The target is the acyl carrier protein mbtL from Mycobacteriales.

Target sequence: MQSTSPDAISAALTEILREDMNVDIRRVTRDSRLVDDVGLDSVAFAVGMVAIEDKLGVALSEEDLLSCDTVGDLEAAILAKIPAEQSNQ

Starting nanobody, numbered sequentially along its chain: QVQLVESGGGMVQPGGSLRLSCAASGFTISDGNMHWVRRAPGKGPEWVSTIYPDGGSTSYADSVEGRFTISRDNAKNTLYLQMNSLKPEDTALYYCAKERDLSGRIPSFYWGQGTQVTVSS

Computed backbone of the complex, before any changes:
């Protein structure tokens, strides 16, 4: 049975940033602001949204993105859309 | 209701040409940035081209510059991608996207379903 952990999502997002959005991740933290600190433009976000859906199966809506500012916010938005696979007891 | 519908894909030999269309309804294509993004089998997405609202300024990925031309027809509310000198490496599912006005810090997009381009002998 497959489940997707927060660590797996964080690693996948880091890979998307590095490979698909051409980000130098060496100085990137969860508190880094996607626009102001990382410097992503609209082209990078267009590619990033396709990559997130392709690799993680998550389509983020305008409402999901409305309050996102940092890498951590984007990670949390992705996690919120991932179905839980296991019942926690 | 907002909709983008791509068409014009198909199978073509190397060196051939195709013209992709992206017909929009529910919004006006000249109000913001529009993009073409492609996804090849087993690879991540790749940005192809952007057309800007300010009189049709355009930009292209290095891999397609000189071969592809993005344009729009405001009367038909349709975005185009003219693809010339096609190579097997251009084989991909091609999406058009309309960038929405920012209500937050991160842009959002309307997406089409994509149209398949296959370049093979």
């Amino acid at each position: 049975m497959q489940s997707t952990s927060p660590d797996a999502i964080s690693a996948a997002l880091t890979e998307i940033l590095r490979e698909d959005m051409n980000v130098d991740i060496r100085r990137v933290t969860r508190d880094s602001r996607l626009v102001d600190d990382v410097g992503l433009d609209s082209v990078a976000f267009a590619v990033g949204m396709v990559a997130i859906e392709d690799k993680l199966g998550v389509a983020l809506s305008e409402e999901d993105l409305l309050s996102c500012d940092t890498v951590g916010d984007l990670e949390a938005a992705i996690l919120a859309k991932i179905p839980a696979e296991q019942s926690n007891q | 209701q907002v909709q983008l519908v791509e068409s014009g894909g198909g199978m073509v030999q190397p060196g051939g040409s195709l013209r992709l269309s992206c017909a929009a309804s529910g919004f006006t294509i000249s109000d913001g940035n529009m993009h073409w993004v492609r996804r090849a089998p087993g690879k991540g997405p790749e940005w192809v081209s952007t057309i800007y609202p300010d009189g049709g300024s355009t930009s292209y990925a290095d891999s397609v510059e000189g071969r592809f031309t993005i344009s729009r027809d405001n009367a038909k509310n349709t975005l185009y991608l003219q693809m010339n000198s096609l190579k097997p490496e251009d084989t991909a599912l091609y999406y058009c996207a309309k960038e929405r006005d920012l209500s937050g810090r991160i842009p959002s997009f309307y997406w089409g379903q994509g149209t398949q381009v296959t370049v093979s002998s």

Every structure and binding effect described here is computed, not measured.

## Trial 1: Arg100

Does the binder with histidine in place of Arg100, in its CDR3 loop, hold the target more tightly? Seemingly not; its predicted grip stays similar. Arginine forms a salt bridge with target Glu62, while histidine rests against it and makes a hydrogen bond, perhaps a fair exchange. Binder Pro107 also loses contact with target Ser42. The starting design remains the parent sequence.

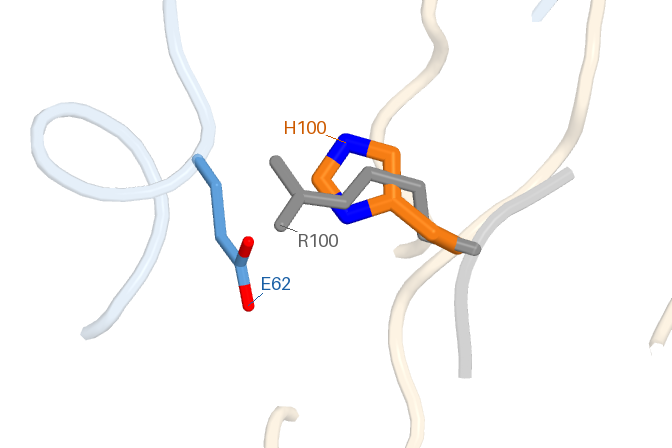
Histidine (orange) in place of binder Arg100 (gray), with target Glu62 (blue). The close-ups each come from a single predicted structure, whose polar contacts are dashed; some don't hold up in repeat predictions, and the text doesn't count them.

## Trial 2: Phe109

With methionine in place of Phe109 in CDR3, is the binder stronger or weaker than the parent sequence? A much weaker binder is predicted. The phenylalanine ring lies against target Phe45, Ala46 and Met49, a nonpolar helix face, whereas the variant cannot be placed reliably. A flexible chain may be a poor substitute for a flat ring.

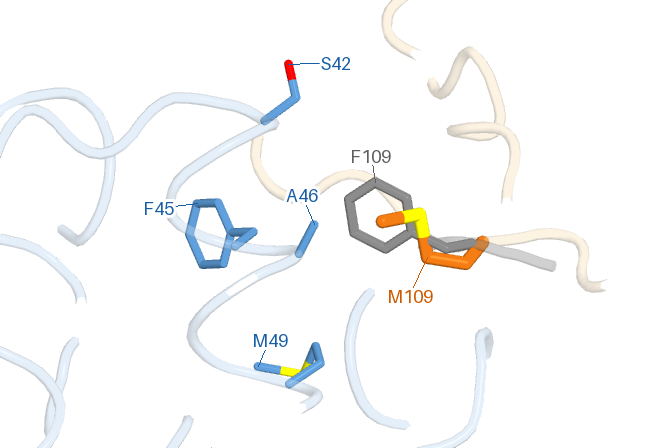
Methionine in place of binder Phe109, with target Ser42, Phe45, Ala46 and Met49.

## Trial 3: Arg105

Which direction does binding move with lysine in place of Arg105 in CDR3? Upward, by prediction, and the swap joins the parent sequence. Arginine forms salt bridges with target Asp36 and Asp69. Lysine, also positive, keeps the bridge to Asp36 but simply rests against Asp69. These contacts do not explain the gain.

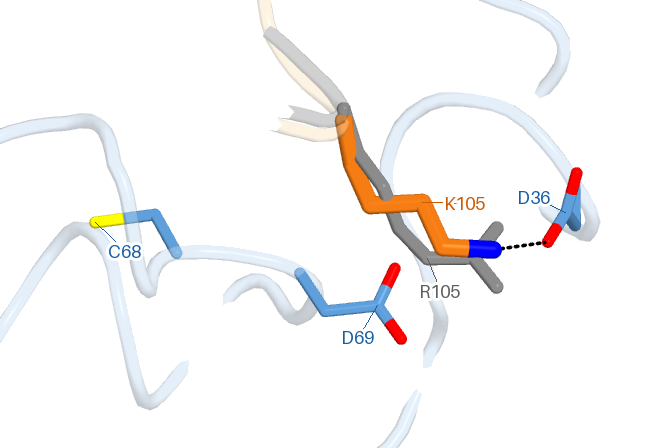
Lysine in place of binder Arg105, with target Asp36, Cys68 and Asp69.

## Trial 4: Ser103

Weaker or stronger: the binder with arginine in place of Ser103 in CDR3? Stronger, as modelled, so the swap is carried forward. Serine only grazes target Leu66. Arginine lies along target Glu62 and Leu66 and forms salt bridges with Glu62 and Glu63. Its length and positive charge probably let it use an acidic patch beyond serine's reach.

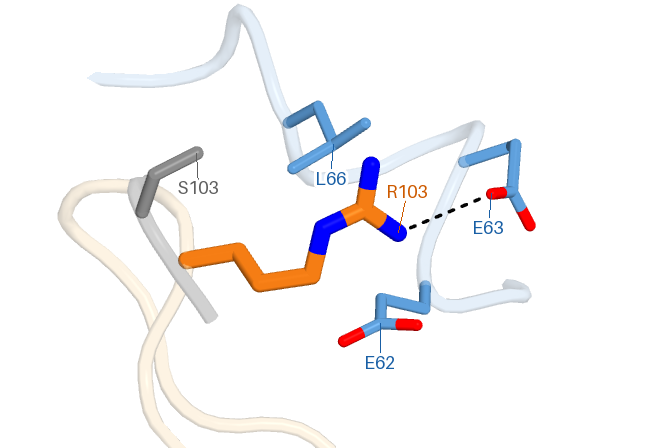
Arginine in place of binder Ser103, with target Glu62, Glu63 and Leu66.

## Trial 5: Glu99

Were the binder to carry methionine in place of Glu99 in CDR3, how would it fare? It is predicted to do far worse than the parent sequence. Glutamate makes a hydrogen bond to target Ser42, and the variant has no dependable bound arrangement. Losing a good acceptor for that bond may be the cause.

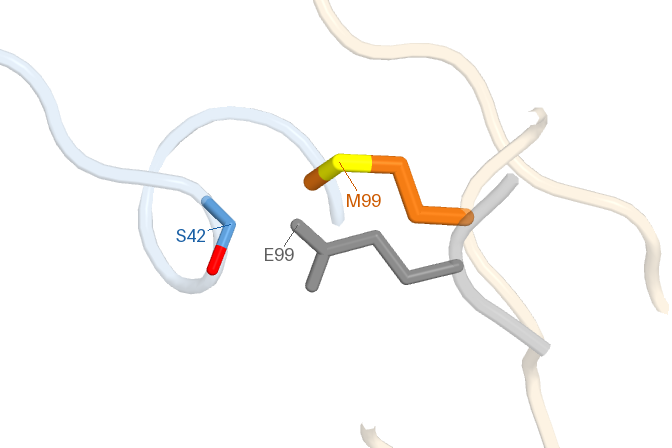
Methionine in place of binder Glu99, laid onto the earlier design's pose, with target Ser42.

## Trial 6: Lys105

Does glutamine in place of Lys105 give the binder a tighter hold? Seemingly not; its computed grip loosens. Lysine pairs with target Asp36 and leans on Asp69, while glutamine only brushes target Val35, Cys68 and Asp69. The neutral amide appears to give up the salt bridge for little in return.

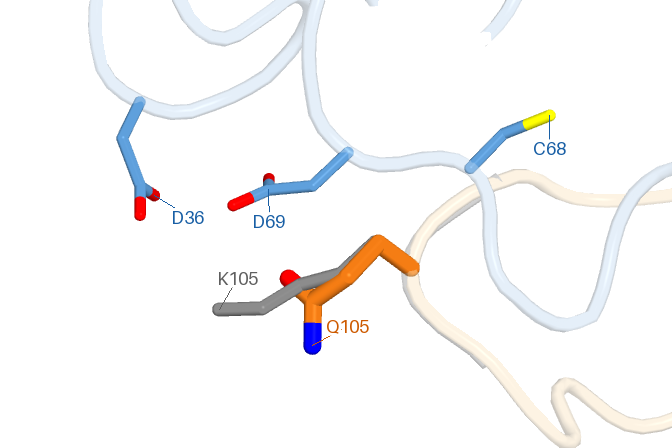
Glutamine in place of binder Lys105, with target Asp36, Cys68 and Asp69.

## Trial 7: Ile106

Which better describes the variant with leucine in place of Ile106 in CDR3: a stronger binder or a weaker one? A far weaker one, by prediction. Isoleucine nestles among target Leu34, Phe45, Leu65 and Cys68. Leucine loses Leu65, and binder Arg103 no longer lies snugly against target Glu62 and Leu66. Since leucine and isoleucine are the same size, the position of the branch probably matters.

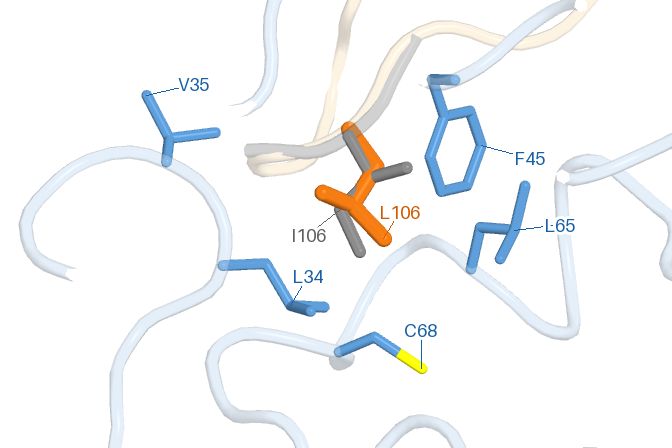
Leucine in place of binder Ile106, with target Leu34, Val35, Phe45, Leu65 and Cys68.

## Trial 8: Pro107

Which way does binding move with leucine in place of Pro107 in CDR3? Predicted binding falls sharply. Proline sits against target Ser42 and Phe45, but with leucine the binder's placement becomes uncertain. The proline ring restricts the backbone and may hold the loop in a shape that leucine cannot maintain.

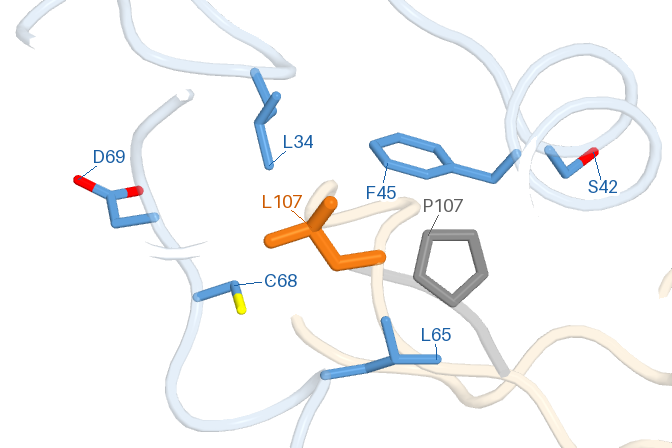
Leucine in place of binder Pro107, with target residues including Leu34, Ser42 and Phe45.

## Trial 9: Arg103

Weaker or stronger: the binder with asparagine in place of Arg103? Much weaker, as computed. Short and neutral, asparagine loses the salt bridges to target Glu62 and Glu63 and scarcely reaches Leu66. Binder Lys105, Ile106 and Pro107 also lose their links to target Asp36, Leu65 and Ser42, respectively. Binder Leu102 now meets target Glu62, Leu65 and Leu66, apparently without making up the loss.

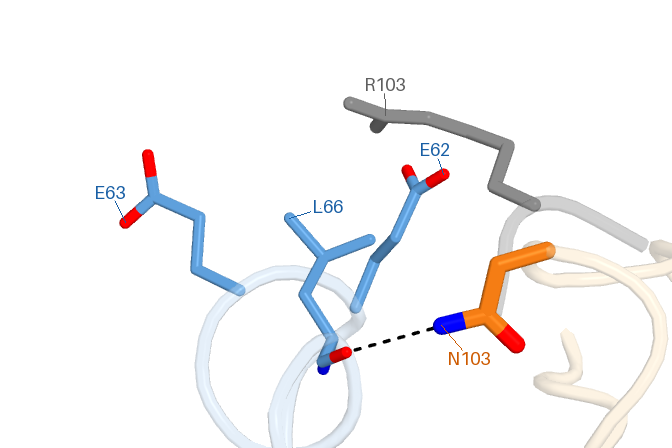
Asparagine in place of binder Arg103, with target Glu62, Glu63 and Leu66.

## Trial 10: Lys105

How would a binder carrying isoleucine in place of Lys105 fare against the target? Worse than the parent sequence, the prediction says. Isoleucine settles against target Val35 and Asp69 but cannot form lysine's salt bridge with Asp36. The added nonpolar contact seems insufficient on this acidic surface.

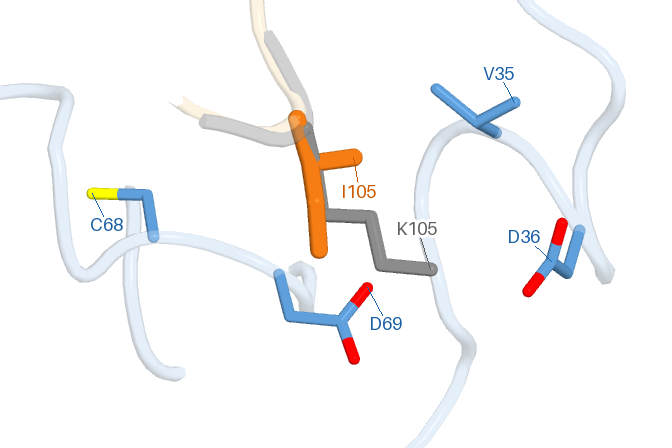
Isoleucine in place of binder Lys105, with target Val35, Asp36, Cys68 and Asp69.

## Trial 11: Ile106

Does the binder with methionine in place of Ile106 hold on more tightly? Seemingly not; its predicted grip loosens greatly. Isoleucine fits among target Leu34, Phe45, Leu65 and Cys68, while the variant yields no trustworthy complex. As with leucine, being nonpolar appears not to be enough without isoleucine's shape.

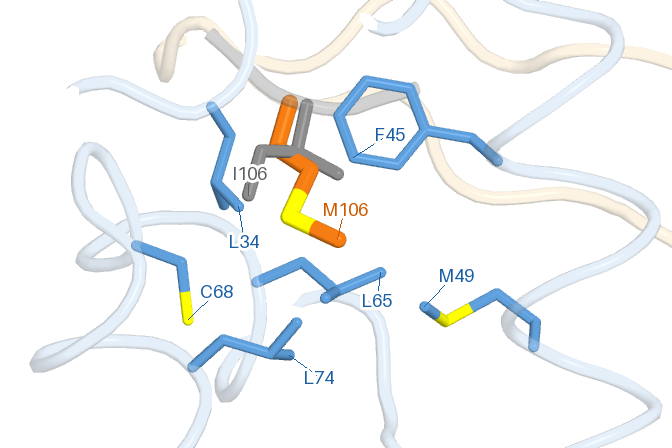
Methionine in place of binder Ile106, with target residues including Leu34, Phe45, Leu65 and Cys68.

## Trial 12: Ser108

Does asparagine in place of Ser108 in CDR3 make a stronger binder or a weaker one? A much weaker one is expected. Both residues rest against target Glu62, so the contacts leave the drop unexplained. The larger amide might be hard for the loop to accommodate.

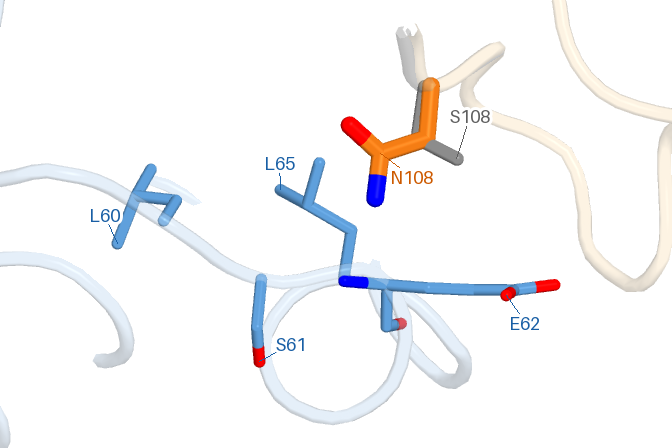
Asparagine in place of binder Ser108, with target Leu60, Ser61, Glu62 and Leu65.

## Trial 13: Phe109

Which direction does binding move with histidine in place of the binder's Phe109? Steeply downward, as modelled. Histidine keeps target Ala46 but leaves Phe45 and Met49, instead touching and hydrogen bonding to Ser42. Binder His35 also gains a hydrogen bond to target Ser42 and contact with Val43. The smaller, more polar ring probably covers the nonpolar helix face too poorly for these gains to compensate.

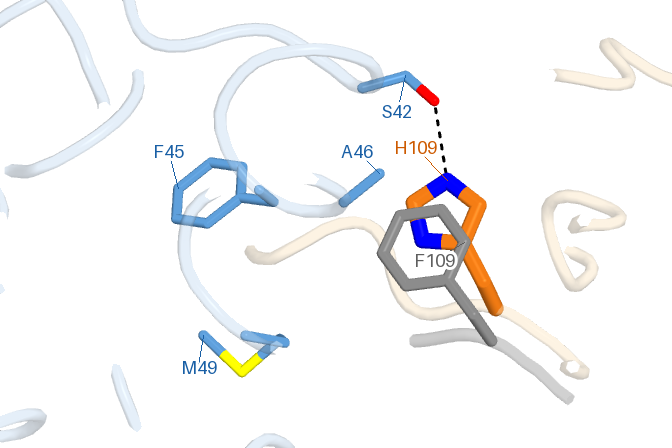
Histidine in place of binder Phe109, with target Ser42, Phe45, Ala46 and Met49.

## Trial 14: Glu99

Weaker or stronger: the binder with asparagine in place of Glu99? Far weaker, by prediction. The variant cannot be positioned with any certainty. Asparagine can form hydrogen bonds, but it is shorter and uncharged, so the bond to target Ser42 may need glutamate's reach, its charge or both.

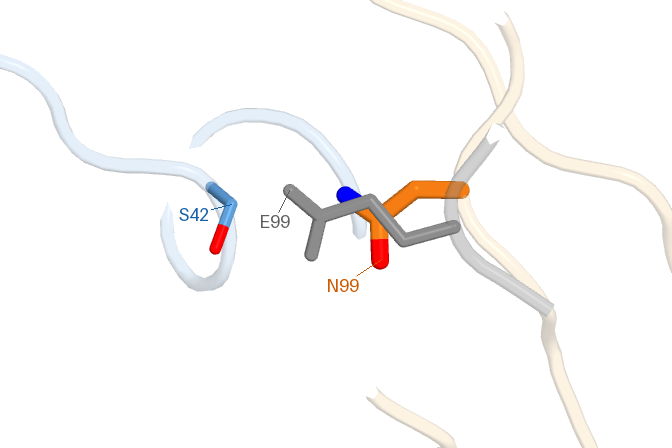
Asparagine in place of binder Glu99, laid onto the earlier design's pose, with target Ser42.

## Trial 15: Asp101

Were the binder to carry proline in place of Asp101 in CDR3, how would it fare? It is predicted to do better than the parent sequence, and Pro101 is kept alongside Arg103 and Lys105. Old and new residues alike only skim target Glu62, so contacts do not account for the gain. Proline may steady the loop, or removing a negative charge near an acidic surface may help.

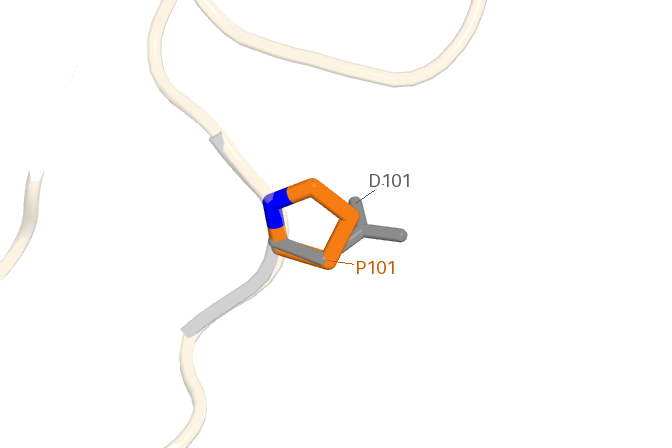
Proline in place of binder Asp101, with no target residue close enough to be drawn.

## Trial 16: Lys105

Does proline in place of Lys105 tighten the binder's hold? Seemingly not; its modelled grip stays similar, and lysine remains. In the current parent sequence, lysine's contact is its salt bridge to target Asp36. Proline instead lies against target Cys68 and Asp69, while binder Ile106 loses contact with Cys68. The bridge thus seems replaceable, perhaps by close fit or a stiffer loop.

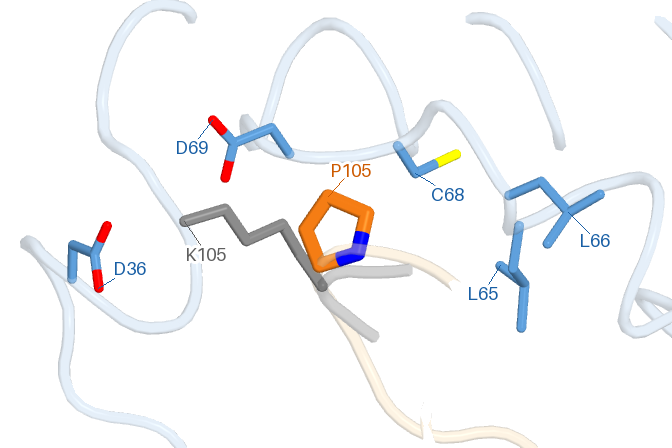
Proline in place of binder Lys105, with target residues including Asp36, Cys68 and Asp69.

## Trial 17: Lys105

Which better describes the binder with arginine in place of Lys105: stronger or weaker? Neither; it is predicted to bind equivalently, and lysine stays. Arginine keeps the salt bridge to target Asp36 and adds a bridge and close contact with Asp69. Lysine's earlier advantage may therefore depend on the rest of the loop, which has since changed.

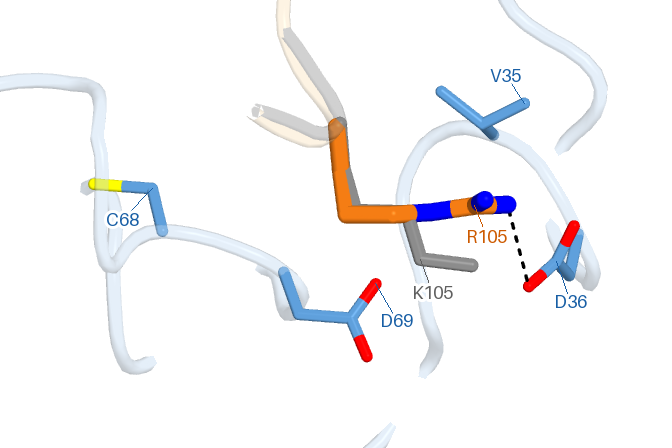
Arginine in place of binder Lys105, with target Val35, Asp36, Cys68 and Asp69.

## Trial 18: Phe109

Which way does binding move with methionine in place of Phe109 in the current parent sequence? Far downward, as computed. Methionine touches target Ser42 and Ala46 but misses Phe45 and Met49, and binder Ile106 parts from target Leu34. The swaps adopted since trial 2 do not seem to ease the need for the ring.

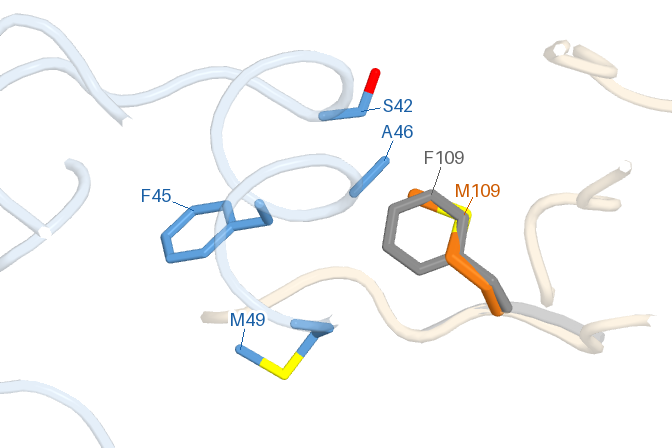
Methionine in place of binder Phe109, with target Ser42, Phe45, Ala46 and Met49.

## Trial 19: Phe109

Weaker or stronger: the binder with leucine in place of Phe109? Much weaker, by prediction. Leucine also keeps target Ala46 while trading Phe45 and Met49 for Ser42. Binder His35, Lys105 and Pro107 gain contact with target Val43, Asp69 and Asp41, respectively, while binder Arg39 and Ser108 lose their close fit against target Asp54 and Glu62. The shared loss of target Phe45 and Met49 probably explains why leucine, methionine and histidine all fall short.

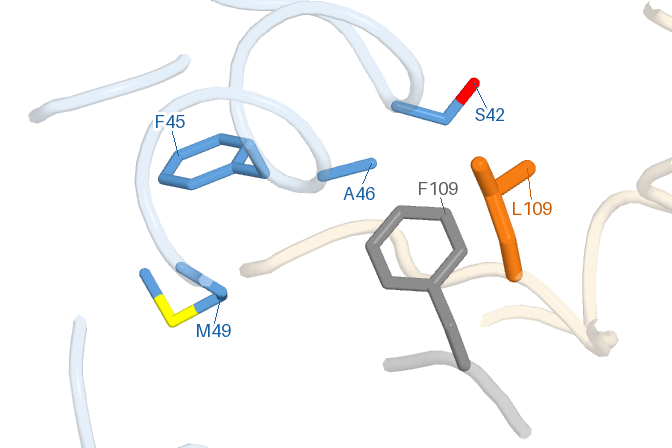
Leucine in place of binder Phe109, with target Ser42, Phe45, Ala46 and Met49.

## What the target wants

The best design carries proline in place of Asp101, arginine in place of Ser103 and lysine in place of Arg105. It is predicted to bind far better than the starting nanobody, with a confidently modelled interface.

Final sequence: QVQLVESGGGMVQPGGSLRLSCAASGFTISDGNMHWVRRAPGKGPEWVSTIYPDGGSTSYADSVEGRFTISRDNAKNTLYLQMNSLKPEDTALYYCAKERPLRGKIPSFYWGQGTQVTVSS

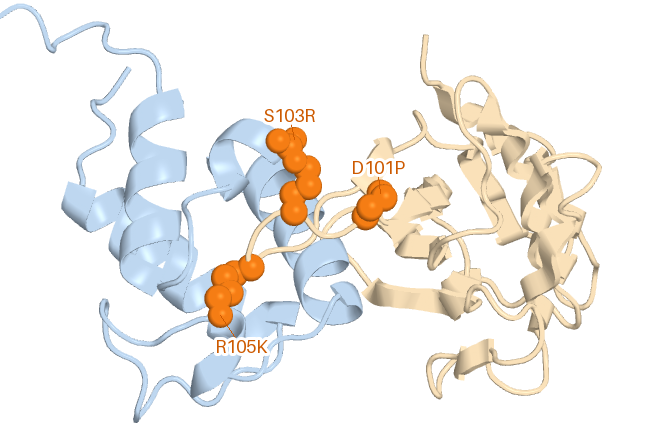
The whole final complex, with the target pale blue, the binder pale orange and the side chains that differ from the start as orange spheres.

The predictions favor a precisely shaped nonpolar core in CDR3: Ile106 among target Leu34, Phe45, Leu65 and Cys68, Pro107 against target Ser42 and Phe45, and Phe109 over target Phe45, Ala46 and Met49. In the binder's framework, Pro45, Trp47 and Trp111 cover more of that helix face and Arg39 pairs with target Asp54, though no trial tests these positions.

Around the core, they favor binder Glu99 for its hydrogen bond to target Ser42, the small Ser108, proline at 101, and a long, positive Arg103 reaching target Glu62 and Leu66. Binder position 100 accepts arginine or histidine. At 105, lysine, arginine and proline are comparable in the final loop, while glutamine and isoleucine trail lysine in an earlier one.

The predictions argue against reshaping the core, even with similar nonpolar side chains, against replacing binder Glu99 or Arg103 with neutral residues, and against putting the larger asparagine at 108.